Q: The target is a DUF952 domain-containing protein from Litorimonas: MSEIKIAYKILTQAEWGEFIQEMEFEGTELDFEDGFIHMSAEDQVQETLHTHFTGGGTLVIVKLSLERPELDIKWEESRNGEKFPHAYSKLTMDDVLSYRKLLPDRNGRYVFEVN

The starting minibinder is: DEGLSPEERAFKIAGKKLLKALYIRLSYEQQEFPGEEYDHSSKVIDEVWDRFIAWASEKGYTLEDLVNNFNKIATPFLNIVIKERLEEIRRRRQ

Backbone model:
Amino acid sequence: MSEIKIAYKILTQAEWGEFIQEMEFEGTELDFEDGFIHMSAEDQVQETLHTHFTGGGTLVIVKLSLERPELDIKWEESRNGEKFPHAYSKLTMDDVLSYRKLLPDRNGRYVFEVN
Amino acid sequence: DEGLSPEERAFKIAGKKLLKALYIRLSYEQQEFPGEEYDHSSKVIDEVWDRFIAWASEKGYTLEDLVNNFNKIATPFLNIVIKERLEEIRRRRQ
Repeated sequence: MSEIKIAYKILTQAEWGEFIQEMEFEGTELDFEDGFIHMSAEDQVQETLHTHFTGGGTLVIVKLSLERPELDIKWEESRNGEKFPHAYSKLTMDDVLSYRKLLPDRNGRYVFEVN
Repeated sequence: DEGLSPEERAFKIAGKKLLKALYIRLSYEQQEFPGEEYDHSSKVIDEVWDRFIAWASEKGYTLEDLVNNFNKIATPFLNIVIKERLEEIRRRRQ
């Protein structure tokens, strides 16, 4: 049985703007330092926002299809031994399913709604 | 599609990718509603593509026109689509 593969990338507005302009995405500064593009599964997005983005500004949450065979996706252990989707290839606009702009609350926290 | 030449089929494949990228760019530049999910899945792009081709045909654009001037021709059409979508969102939020 085959299911749609979905992941999310959390970007600053500047990073999303560059992705739009180039039509391809090779990674954030952190992604380059680590050697792969960090992404989150749907149920990992909220904790990733809390842990790594609290106190930031407006973000763009990009929903991505992982179905393209040229994507080199590995599910690897990261925080607390949990596996996260890592892309060892660039992303393209064809991979984008949707985006939404996410504003922080007055405490710098974000709420990601799945439904 | 049995009715398309090889050139027309190649244009359709490449053109949908260009349309998607341009639509996302224009939509993001004009978006008014933080938190709203802007869907650009293949189903949505296929629907917008069919509308674009019908609109371009009505305007009298040839395949050569579209190949040579894609973004220039598609932009006013996509602005119409974006305006419709923003009005639909606005109505839902009332």

A: All structures and binding outcomes here are computed rather than measured.

Q: What does K20L do to predicted target engagement?

A: Probably much weaker engagement. In the binder's first helix, K20 donates hydrogen bonds to the backbone of target M93, D94 and V96. Leucine only rests against M93, suggesting that this site needs a polar tip. Binder S27 also loses its hydrogen bond to target Y99.

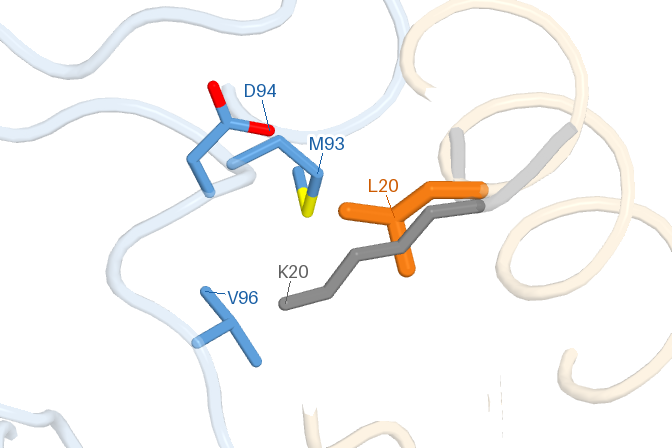
K20L beside target M93, D94 and V96, with the old side chain gray, the new one orange and target residues blue. Each close-up shows one of several predicted models, with close polar atoms joined by dashes; only those that persist from model to model count as bonds in the text.

Q: Would ordering Q31S/H40K give me a better binder?

A: No, a far worse one is predicted. In the binder's loop, serine trades glutamine's packing against target K101 for a backbone hydrogen bond. K40 keeps the backbone pairing with target L97 but loses histidine's contact with Y99. Losing that ring may matter, though neither change is isolated.

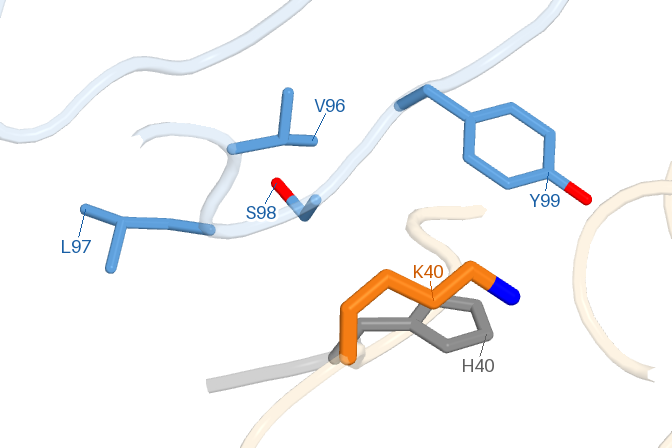
H40K with target V96, L97, S98 and Y99.

Q: True or false: E36Q/Y38F would outperform the current lead.

A: False, it is expected to underperform badly. Loop position 36 only grazes the target either way. F38 still lies against target Y99 but loses its backbone hydrogen bond there. Removing a side-chain hydroxyl cannot directly break that bond, so the loop may have shifted.

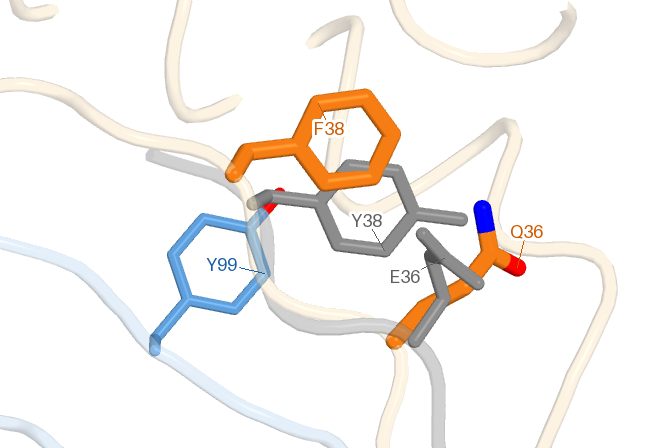
Y38F and E36Q near target Y99.

Q: Does S41F make the binder less effective?

A: Yes, less effective in the prediction. Phenylalanine touches target L97, S98 and Y99, but binder positions 40 and 41 both lose their backbone bonds to L97. The bulky ring seems to pry the loop away.

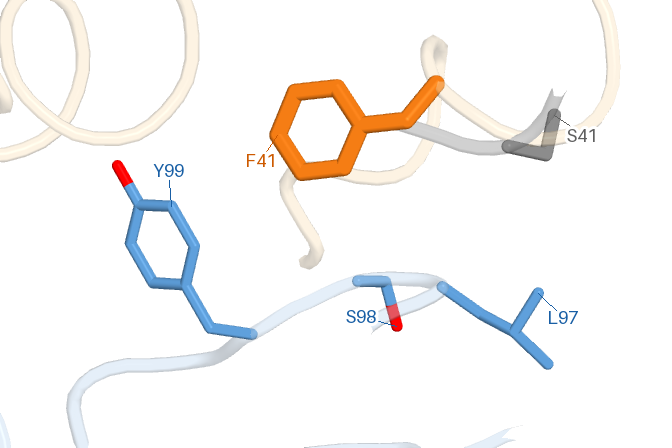
S41F with target L97, S98 and Y99.

Q: Predict the consequence of R25L/P34I.

A: Probably weaker engagement. On the helix, leucine meets target I20 as arginine did. In the loop, isoleucine extends proline's contact with target L103 to K101 and L102. These contacts don't explain the decline, though proline's rigidity may help shape the loop.

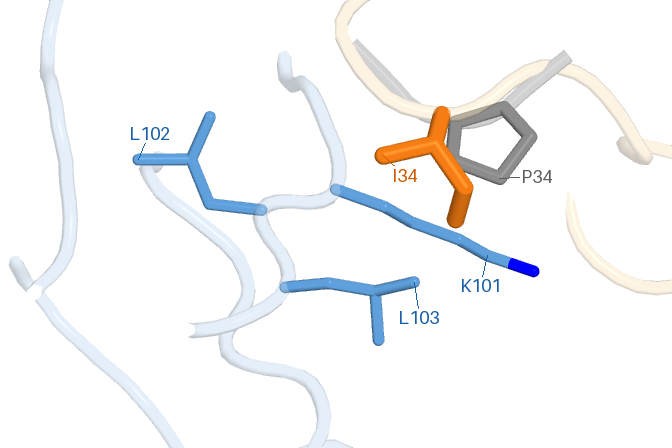
P34I with target K101, L102 and L103.

Q: Would S27W give me a better binder?

A: No, a worse one is expected. Tryptophan replaces this helix serine's hydrogen bond to target Y99 with packing, while binder Y28 loses touch with target V60. The large ring may crowd its neighbour.

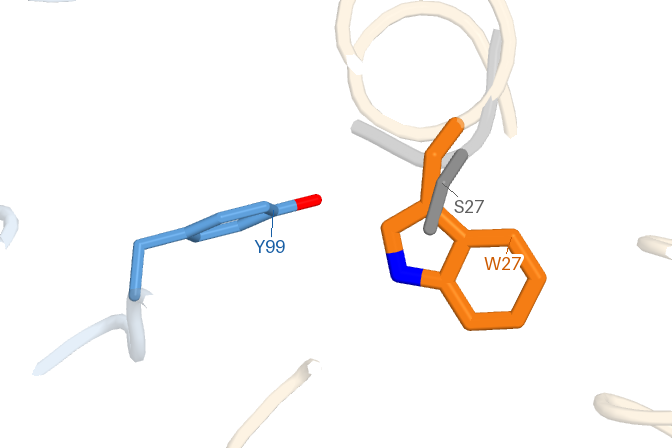
S27W beside target Y99.

Q: True or false: Q31D/D39M would beat the current lead.

A: False, the two are predicted to roughly tie. Aspartate lies against target K101 as glutamine did, forming no salt bridge. Methionine turns a glancing loop contact into packing against target S98, without evident benefit, so the lead stays.

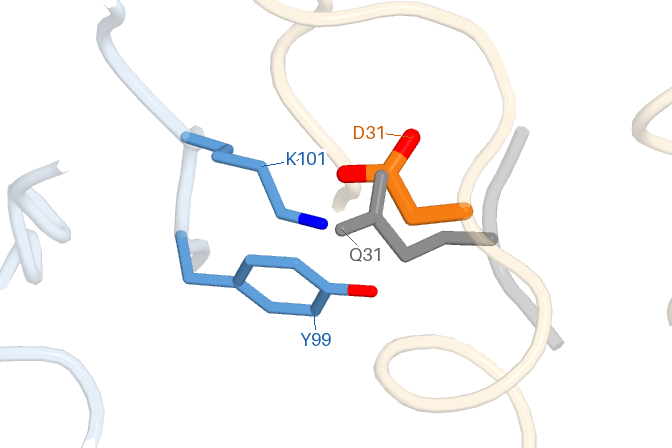
Q31D with target Y99 and K101.

Q: Does S41W render the binder less effective?

A: Yes, it is predicted to be far less effective. The complex cannot be modelled reliably, so the new contacts are unknown. As with phenylalanine, bulk probably suits poorly a spot where the binder's backbone pairs with target L97.

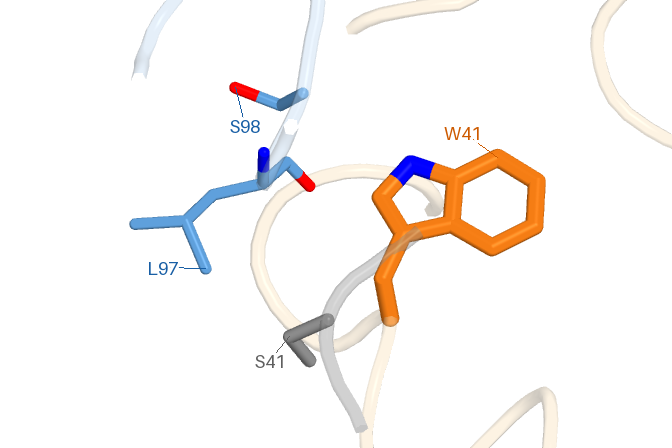
S41W with target L97 and S98.

Q: What is the expected consequence of E36K?

A: Probably weaker engagement. Both side chains merely brush target Y99 and R100, so direct contacts don't explain it. Reversing the charge near target R100 and K101 may introduce longer-range repulsion.

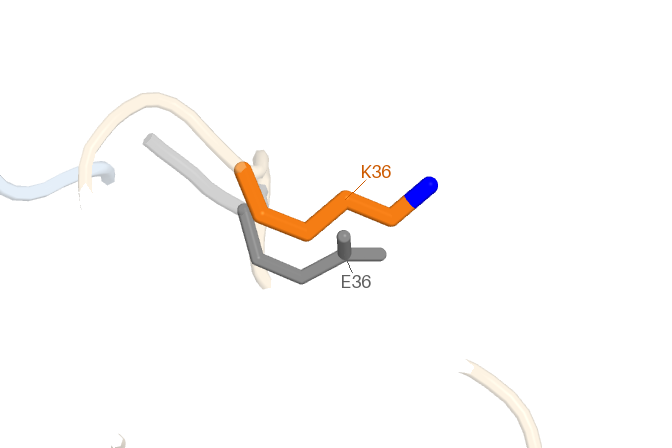
E36K, with no target residue close enough to be shown.

Q: Would ordering Y38F/S41L improve on what I have?

A: No, the prediction is a far worse binder. F38 keeps tyrosine's contacts with target Y99 here. Leucine touches target L97 and S98 but forfeits the backbone bond to L97, and binder H40 slips off Y99. This resembles S41F, although Y38F may contribute.

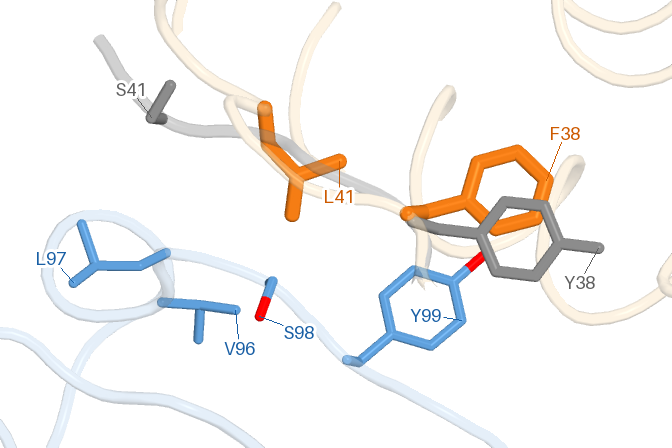
Y38F and S41L with target V96, L97, S98 and Y99.

Q: True or false: E36I/E37K would outperform the current lead.

A: False, it is predicted to fall far short, with no dependable bound arrangement. Binder E37 normally hydrogen-bonds to target S98 and forms a salt bridge with R100. Lysine would plausibly repel that arginine, but the neighbouring negative charge is removed too.

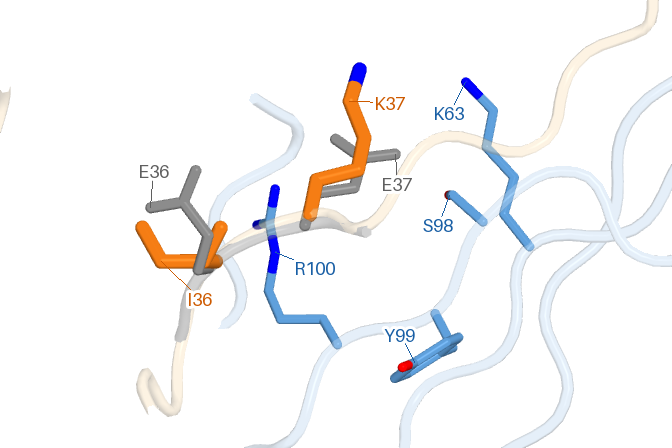
E37K and E36I with target K63, S98, Y99 and R100.

Q: Does K17N/P34V make the binder less effective?

A: Yes, much less effective by prediction. The short, neutral asparagine gives up the helix's salt bridge to target D94 and hardly reaches it. Valine adds target K101 to proline's contact with L103 but may loosen the loop. Either change could be responsible.

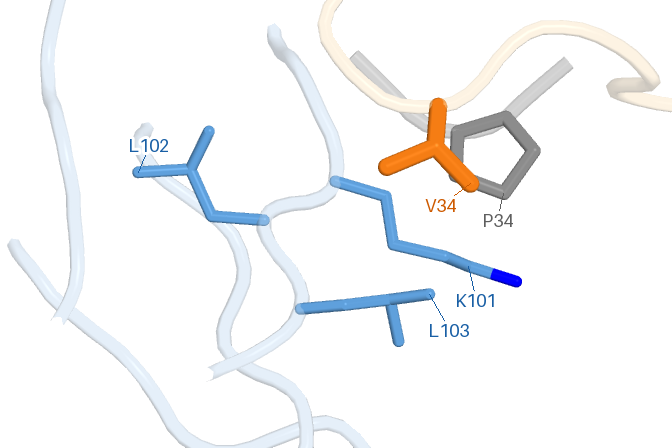
P34V with target K101, L102 and L103.

Q: Predict how R25H/Y38I affects engagement.

A: Probably weaker engagement. Histidine still meets target I20, and isoleucine keeps both the packing and the backbone bond with target Y99. However, binder Y28 loses contact with target I20, and binder Q31 with K101, which suggests a subtly poorer fit.

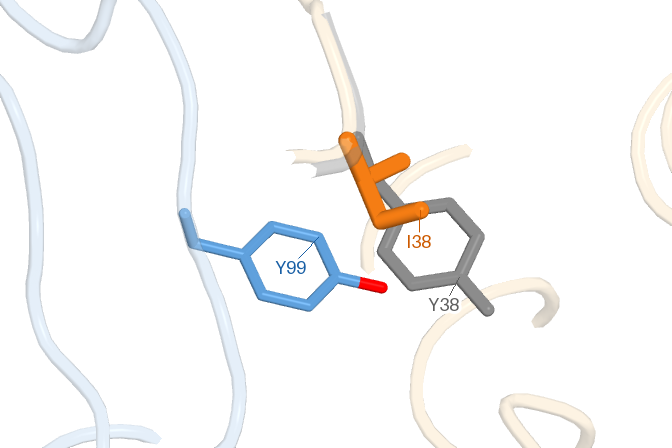
Y38I beside target Y99.

Q: Would ordering R25K/Q31E give me a better binder?

A: Yes, a better one is predicted, and it becomes the current lead. Lysine preserves the contact with target I20, while glutamate adds a salt bridge to target K101. Its longer reach may achieve what aspartate did not, though R25K could share the credit.

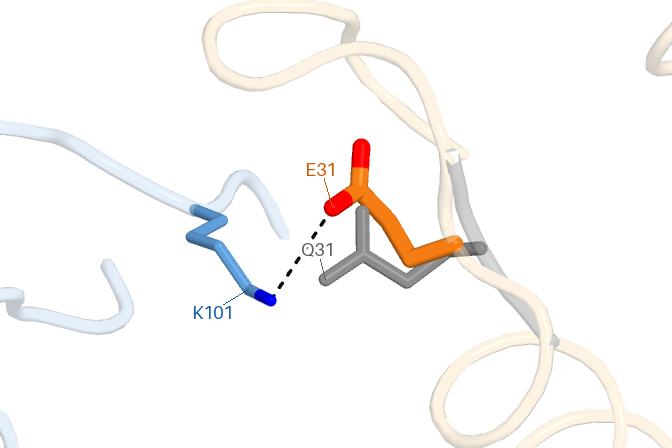
Q31E beside target K101.

Q: True or false: adding H40F would outperform the current lead.

A: True, it is expected to, and the change is carried forward. Phenylalanine keeps the backbone bond to target L97, and its less polar ring may sit better against Y99. Binder E31 now hydrogen-bonds to Y99 in place of binder S27 and gives up its salt bridge, so that bridge appears dispensable.

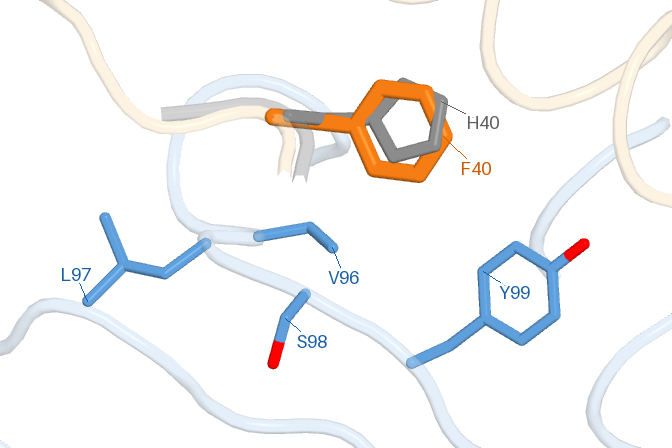
H40F with target V96, L97, S98 and Y99.

Q: Does I24V/E37L render this lead less effective?

A: Yes, less effective in the prediction. On the helix, the smaller valine still meets target W16, I20 and M93 but no longer V96. Leucine lies against target S98 and R100 without glutamate's hydrogen bond or salt bridge. Binder E31 switches back from Y99 to K101. Either change could account for the decline.

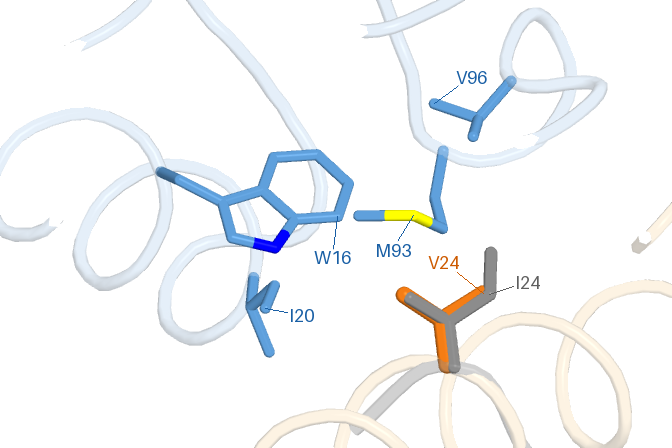
I24V with target W16, I20, M93 and V96.

Q: What is predicted for K20R/E36N?

A: Probably weaker engagement. Arginine keeps the hydrogen bond to target V96's backbone but loses the one to D94's, perhaps because its broad tip fits less well. Asparagine stays at the fringe but removes a negative charge near target R100. The two effects cannot be separated.

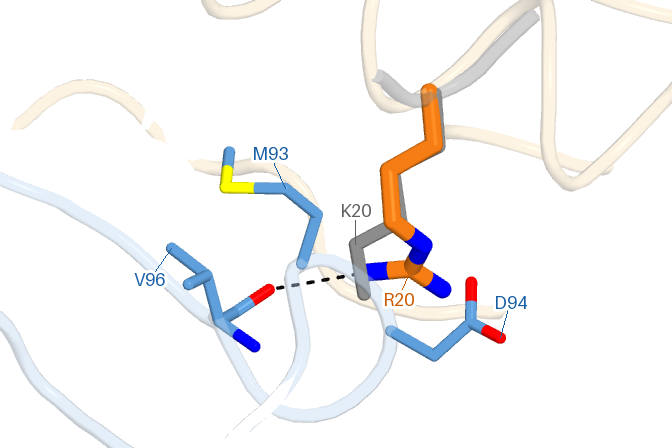
K20R with target M93, D94 and V96.

Q: Which design is best overall?

A: The one carrying R25K/Q31E/H40F, which has a confidently modelled interface and is predicted to bind far better than the start: DEGLSPEERAFKIAGKKLLKALYIKLSYEQEEFPGEEYDFSSKVIDEVWDRFIAWASEKGYTLEDLVNNFNKIATPFLNIVIKERLEEIRRRRQ

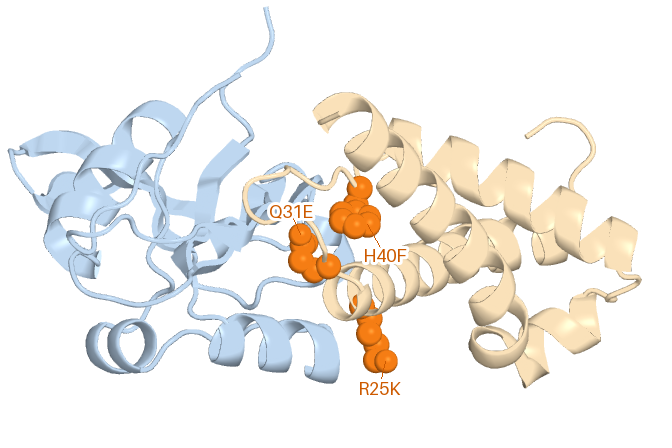
The final complex, with the target pale blue, the binder pale orange and the changed side chains as orange spheres.

Q: What does this target want from a binder?

A: The predictions favor a helix covering a hydrophobic patch and a loop pairing with the target's strand. On the helix, binder I24 and Y28 supply nonpolar bulk against target W16 and I20, with Y28 also hydrogen-bonding to Q13 and Y99. Lysine at binder position 20 bonds to the backbone of target D94 and V96, with binder K17 alongside D94.

In the loop, binder G35, Y38, F40 and S41 make backbone bonds to target K101, Y99 and L97. A nonpolar ring is favored at 40 and a small residue at 41. Glutamates at 31, 36 and 37, proline at 34, tyrosine at 38 and lysine at 25 are also favored, though the evidence for these comes mostly from paired changes.

The predictions argue against bulk at binder positions 27 and 41, leucine at 20, and positive charge near target R100. Extra hydrophobic contact does not appear to repay the loss of the loop's backbone hydrogen bonds.